Side-chain changes in an antibody Fv against a stress-response A/B barrel protein

The target was a stress-response A/B barrel domain-containing protein: MIRHIVMFSCKQEADRDTIYRGLSVLTQIRHAALLEISYNEKIDQIANDIDIIVYGEFATIEDFRAYKADPIYQQSIDLVRHLRDVRVAADYTVSNATRDVVTA

The starting Fv, with heavy (HC) and light (LC) chains each numbered sequentially, was: VH: EVQLLESGGDLIQPGGSLRLSCAASGVSLSVQVMSWVRQAPGKGLEWVSIISILDQTYYADSVKGRFTISRDNSKNTLYLQMHSLRAEDTAVYYCAREDARRGLDVWGKGTTVTVSS VL: DIVMTQSPSFLSASVGDRVTITCRASQGVDKWLAWYQQKPGKAPKLLIQAASTLASGVPSRFSGSGSGTEFTLTISSLQPEDFATYYCQQYYNYRLTFGQGTKVEIK

Predicted starting complex, target first:
Amino acid sequence: MIRHIVMFSCKQEADRDTIYRGLSVLTQIRHAALLEISYNEKIDQIANDIDIIVYGEFATIEDFRAYKADPIYQQSIDLVRHLRDVRVAADYTVSNATRDVVTA
Amino acid sequence: EVQLLESGGDLIQPGGSLRLSCAASGVSLSVQVMSWVRQAPGKGLEWVSIISILDQTYYADSVKGRFTISRDNSKNTLYLQMHSLRAEDTAVYYCAREDARRGLDVWGKGTTVTVSS
Amino acid sequence: DIVMTQSPSFLSASVGDRVTITCRASQGVDKWLAWYQQKPGKAPKLLIQAASTLASGVPSRFSGSGSGTEFTLTISSLQPEDFATYYCQQYYNYRLTFGQGTKVEIK
């Protein structure tokens, strides 16, 4: 499973909700097993430059590539790219991560 | 919890107009795909209309040109504006959320439209 | 539009029976098929999503299978609360379509 994390800032605070809605079309791309768009709650004490988070889970690398190739993906880019400032993305495979056991 | 509540169903004469409302809570309709589905008495489910996140609208052939789906994001409410009503439009009308992976995963309780002379 | 055809339209069965309902699509819909259960006077309830995944809170006696054009809903051991009407529905595209329904009644 691949986890995909993308973080965005806004050029103007007034555009935050427009960017959020433009990113929300990504939830319609079925190649993702899970896709979430959220505002950053800005709880961190040091760095709060990010406004919006996209989080995705993909069963395979093929699903991830298909997600990026979907016309809806390009549509989302076209809606937000001129309004967003920072875009930072990271991807990792769950099996390569160091993990703790979490008890309920 | 996501909840949907329809209203505005009534008894109306053929040729009349009616607007159905669907109030949502627990979710912002501005980022949802929403649908209307109807069921005539003793009959099966019939899809009526759907509105995408980007406000693209789709209609069943039986209602195209007579019905309009829309939403008001400030009221978190979905609408179905119906014109030129016919006896065949008599049904319980449900609003439902369309999830890309799960289908119609949340349904309202329905509102009844009766078109009769 | 993609036509969904259910079989049978009506089924009489006893508690404990294994029930199978089939759904055929007029063209391929991948796994994007849902099953709904509806009891009289109630809204439909999502039962199976993506052809084979149980919706939250659905008992394990329900199962779904198939892809493309042929799909099956199975109830492994019918319970009294399972007497209802079942609908398949494709959501491959935004022009959603339902099967005509299968009414399951007590024998």

All structures and binding effects described here are computed estimates that await experimental confirmation.

In the first design, introducing phenylalanine in place of LC Tyr94 was predicted to lower binding sharply relative to the starting Fv, which remained the reference. This CDR-L3 tyrosine had only grazed target Gln28, yet without its hydroxyl the Fv could not be placed reliably on the target. So slight a contact did not explain so large a loss.

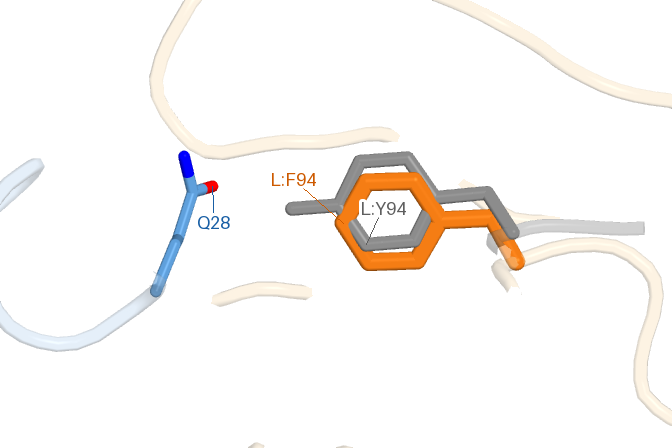
Phenylalanine in place of LC Tyr94 near target Gln28, with the old side chain gray, the new one orange and the target blue. Throughout, dashed lines are the polar contacts of just the one model drawn; the text counts only contacts that most of the models share.

With tryptophan in place of HC Ala100, predicted binding was much worse. This CDR-H3 alanine had rested against target Gln28 and made a backbone hydrogen bond to target Arg30. No dependable complex emerged for the variant, perhaps because an indole ring could not fit where a methyl group had sat.

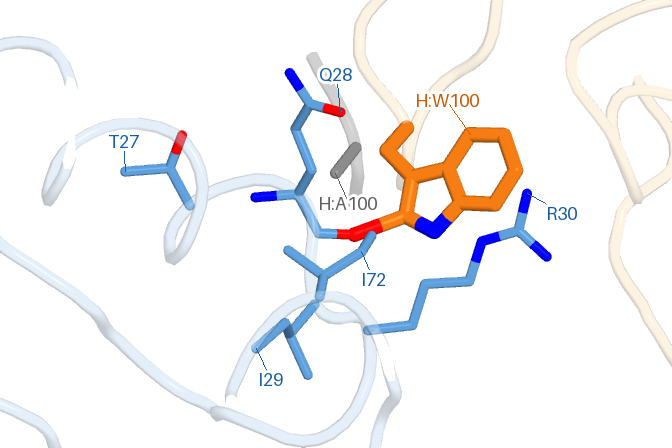
Tryptophan in place of HC Ala100, with target Thr27, Gln28, Ile29 and Arg30.

The design bearing glutamate in place of HC Asp55 was expected to engage the target far less tightly than the reference. The aspartate, in CDR-H2, had formed a salt bridge with target Arg21, whereas the variant's position on the target was uncertain. Glutamate keeps the charge but adds a methylene, suggesting that the reach of the carboxylate mattered.

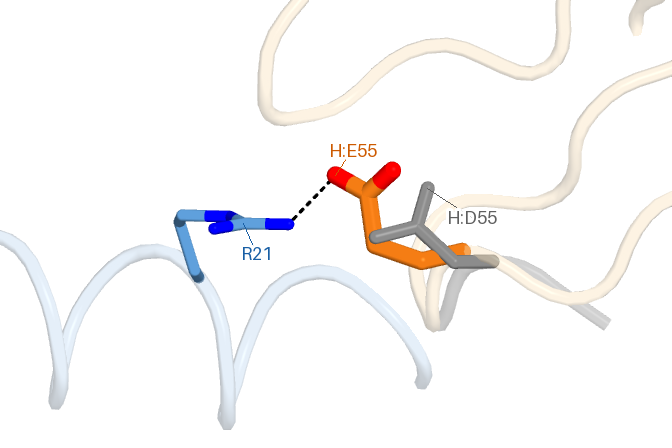
Glutamate in place of HC Asp55, with target Arg21.

The modelled interface with leucine in place of HC Ile53 was much poorer than that of the reference. This CDR-H2 isoleucine had lain against target Val25 and Gln28 and made a backbone hydrogen bond to target Arg21. Leucine is just as large and similarly hydrophobic but gave no convincing bound arrangement, so the fit may have depended on where the side chain branched.

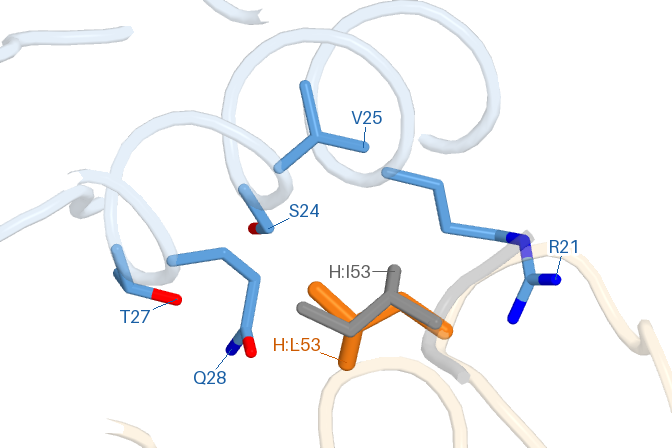
Leucine in place of HC Ile53, with target Arg21, Ser24, Val25 and Gln28.

Introducing threonine in place of HC Arg101 was predicted to lower binding greatly. From CDR-H3, the arginine had hydrogen-bonded to the backbone of target Thr27, Ile29 and Ala32. A guanidinium group can donate to several carbonyl oxygens at once, and threonine was probably too short to substitute, although its contacts could not be established.

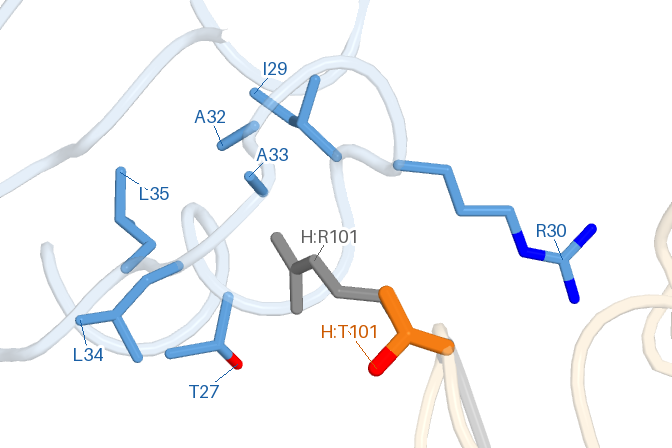
Threonine in place of HC Arg101, overlaid on the reference pose, with target Thr27, Ile29 and Ala32.

With proline in place of HC Ser28, computed binding was better, and this design became the reference. Neither residue at this CDR-H1 position kept a steady contact with the target, so the contacts did not explain the gain. Proline restricts backbone rotation and may have steadied the loop.

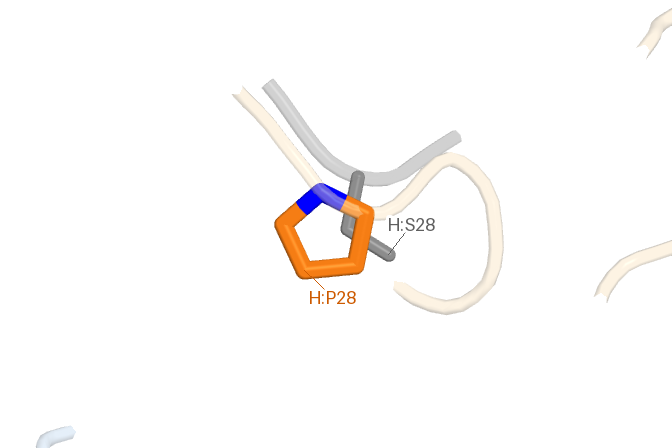
Proline in place of HC Ser28, with no target residue close enough to be drawn.

The design bearing phenylalanine in place of LC Tyr94, now alongside HC Pro28, was expected to engage the target far less tightly than the new reference. In that reference the tyrosine hydrogen-bonded to target Gln28. Phenylalanine again left the binding mode unresolved, and the two results together suggested that the hydroxyl mattered, although the bond had not appeared in the starting complex.

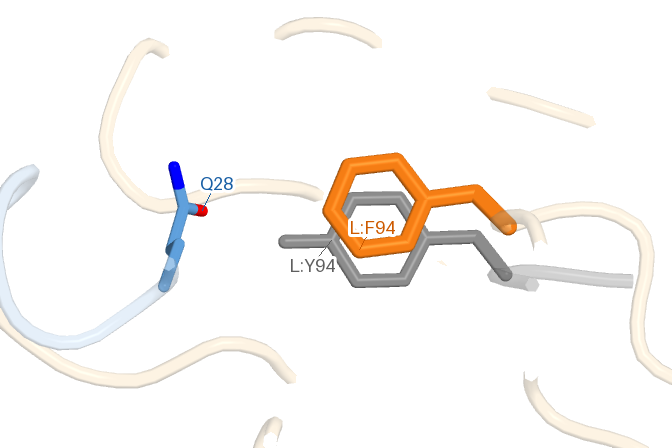
Phenylalanine in place of LC Tyr94, with target Gln28.

The interface with serine in place of HC Ile53 was computed to be far worse than that of the reference. No reliable complex was obtained, and a small polar side chain would presumably give up the packing against target Val25 and Gln28. Taken with the leucine result, this pointed to a need for both hydrophobic bulk and the particular shape of isoleucine.

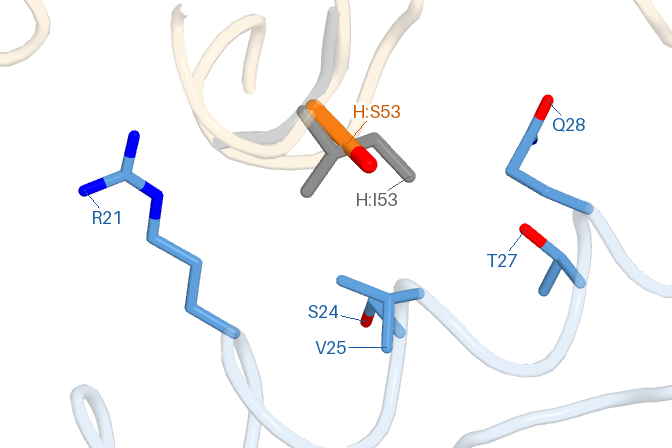
Serine in place of HC Ile53, overlaid on the reference pose, with target Arg21, Val25 and Gln28.

Introducing arginine in place of HC Glu98 was predicted to raise binding. The CDR-H3 glutamate had only brushed target Gln28 and Arg30, whereas the arginine hydrogen-bonded to that glutamine, and LC Tyr94 lost its own bond to it. HC Ala100 and HC Arg101 also gained packing against target Arg30. The new bond and packing apparently outweighed the cost of bringing a positive charge near this target arginine. The change joined HC Pro28 in the reference.

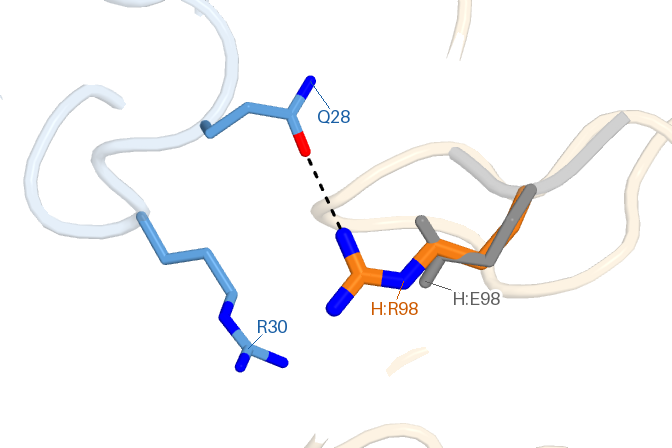
Arginine in place of HC Glu98, with target Gln28 and Arg30.

With arginine in place of LC Tyr91, predicted binding was much worse. This CDR-L3 position kept its backbone hydrogen bond to target Arg30 but now set a like charge beside it. The backbone bonds from LC Tyr92 to target Arg30 and from HC Ser30 to target Arg21 disappeared, as did the packing of HC Ala100 against target Arg30. Repulsion or loss of the aromatic ring may have shifted the interface, and a new contact between HC Val33 and target Gln28 did not compensate.

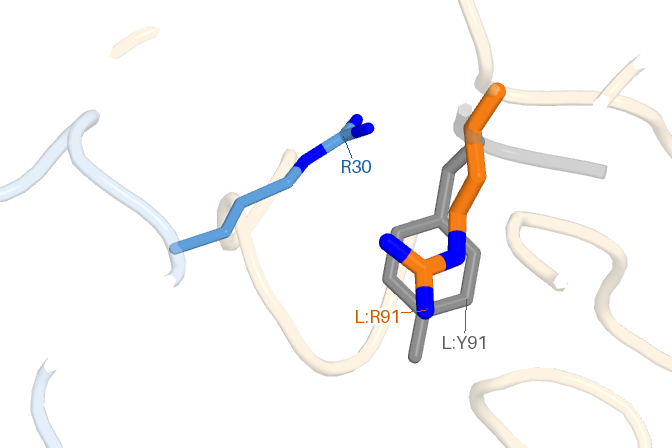
Arginine in place of LC Tyr91, with target Arg30.

The design bearing phenylalanine in place of LC Tyr92 was expected to engage the target about as tightly as the reference, and the change was not kept. The backbone hydrogen bond to target Arg30 survived, although HC Ala100 and HC Arg101 no longer pressed against that residue. The hydroxyl of this CDR-L3 tyrosine therefore seemed dispensable.

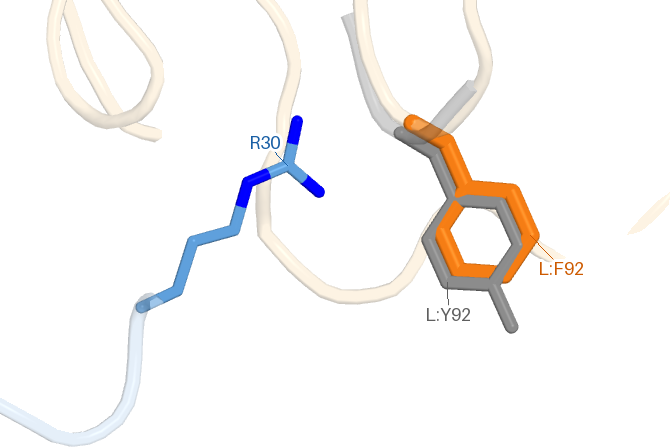
Phenylalanine in place of LC Tyr92, with target Arg30.

The modelled interface with lysine in place of LC Tyr91 was worse than that of the reference, though by less than with arginine. Again the position kept its backbone bond to target Arg30, and HC Val33 met target Gln28. However, target Arg30 lost its bond to LC Tyr92 and its packing with HC Ala100, while HC Arg101 released the backbone of target Thr27. Both flexible cations thus appeared to support the surrounding contacts less well than tyrosine.

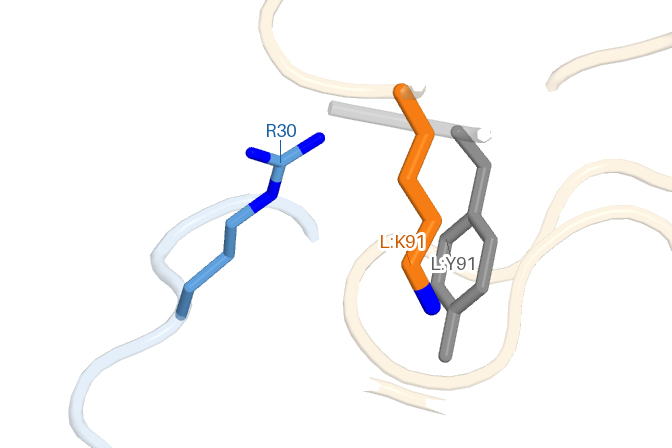
Lysine in place of LC Tyr91, with target Arg30.

Introducing histidine in place of LC Tyr92 was predicted to leave binding essentially intact, and the reference kept its tyrosine. As with phenylalanine, the backbone bond to target Arg30 persisted while HC Ala100 and HC Arg101 lost their packing there. A contact made through the main chain plausibly explained why different rings were tolerated.

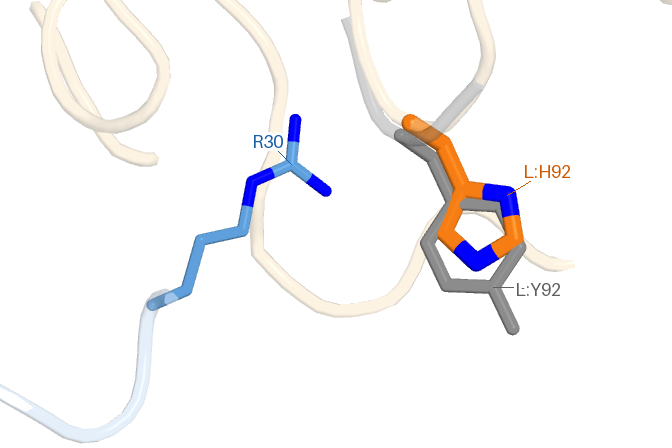
Histidine in place of LC Tyr92, with target Arg30.

With phenylalanine in place of HC Ser30, computed binding was better. The CDR-H1 serine had made a backbone hydrogen bond to target Arg21. Phenylalanine instead lay against Tyr20 and Arg21 on the target helix, and HC Ile53 gained contact with target Ser24, although HC Ala100 lost its packing against target Arg30. A tyrosine ring and the long side chain of arginine both offer good surfaces for a phenyl group, which probably accounted for the gain. This design became the reference.

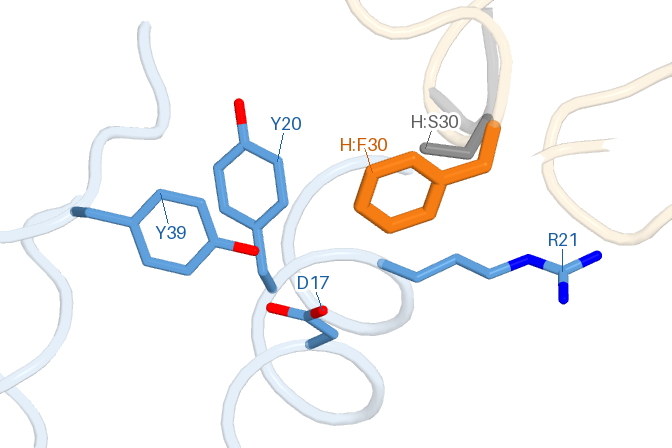
Phenylalanine in place of HC Ser30, with target Asp17, Tyr20, Arg21 and Tyr39.

The interface with glutamate in place of HC Gln56 was predicted to be about equal to that of the reference. Neither side chain at this CDR-H2 position made a lasting target contact, so the added charge apparently found no partner. The change was not carried forward.

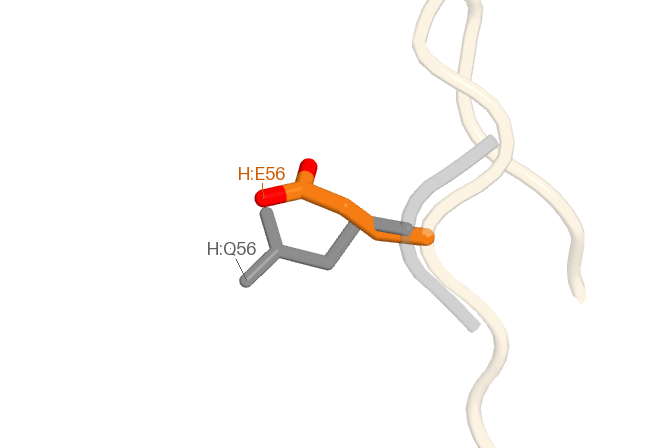
Glutamate in place of HC Gln56, with no target residue close enough to be drawn.

The best design combined HC Pro28, HC Phe30 and HC Arg98. Its predicted binding was far better than that of the starting Fv, and its interface was modelled with moderate confidence. Its sequence was: VH: EVQLLESGGDLIQPGGSLRLSCAASGVPLFVQVMSWVRQAPGKGLEWVSIISILDQTYYADSVKGRFTISRDNSKNTLYLQMHSLRAEDTAVYYCARRDARRGLDVWGKGTTVTVSS VL: DIVMTQSPSFLSASVGDRVTITCRASQGVDKWLAWYQQKPGKAPKLLIQAASTLASGVPSRFSGSGSGTEFTLTISSLQPEDFATYYCQQYYNYRLTFGQGTKVEIK

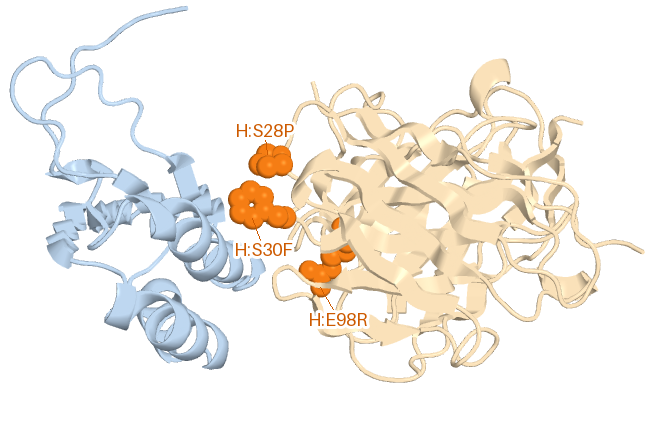
The whole final complex, with the target pale blue, the binder pale orange and the side chains of HC Pro28, Phe30 and Arg98 as orange spheres.

Overall, the predictions favored a binder that covered the target helix from Tyr20 to Gln28 with closely fitting nonpolar side chains: an aromatic ring at HC position 30, isoleucine at HC position 53, and the unvaried HC Val31 and HC Leu54, the last also reaching target Gln75 and Leu79. Around this patch they favored the short acid HC Asp55 for target Arg21, the long donor HC Arg98 for target Gln28, and HC Arg101, which in the final complex lay against target Ala32 and bonded to its backbone. Target Arg30 was held by packing from LC Trp32 and by backbone bonds from the small HC Ala100, LC Tyr91 and LC Tyr92, the last of which accepted other rings. Proline at HC position 28 helped without a steady contact. The predictions disfavored great bulk at HC position 100, a cation at LC position 91, reshaping HC Ile53, lengthening HC Asp55, shortening HC Arg101 and, at least before HC Arg98 was present, removing the hydroxyl of LC Tyr94.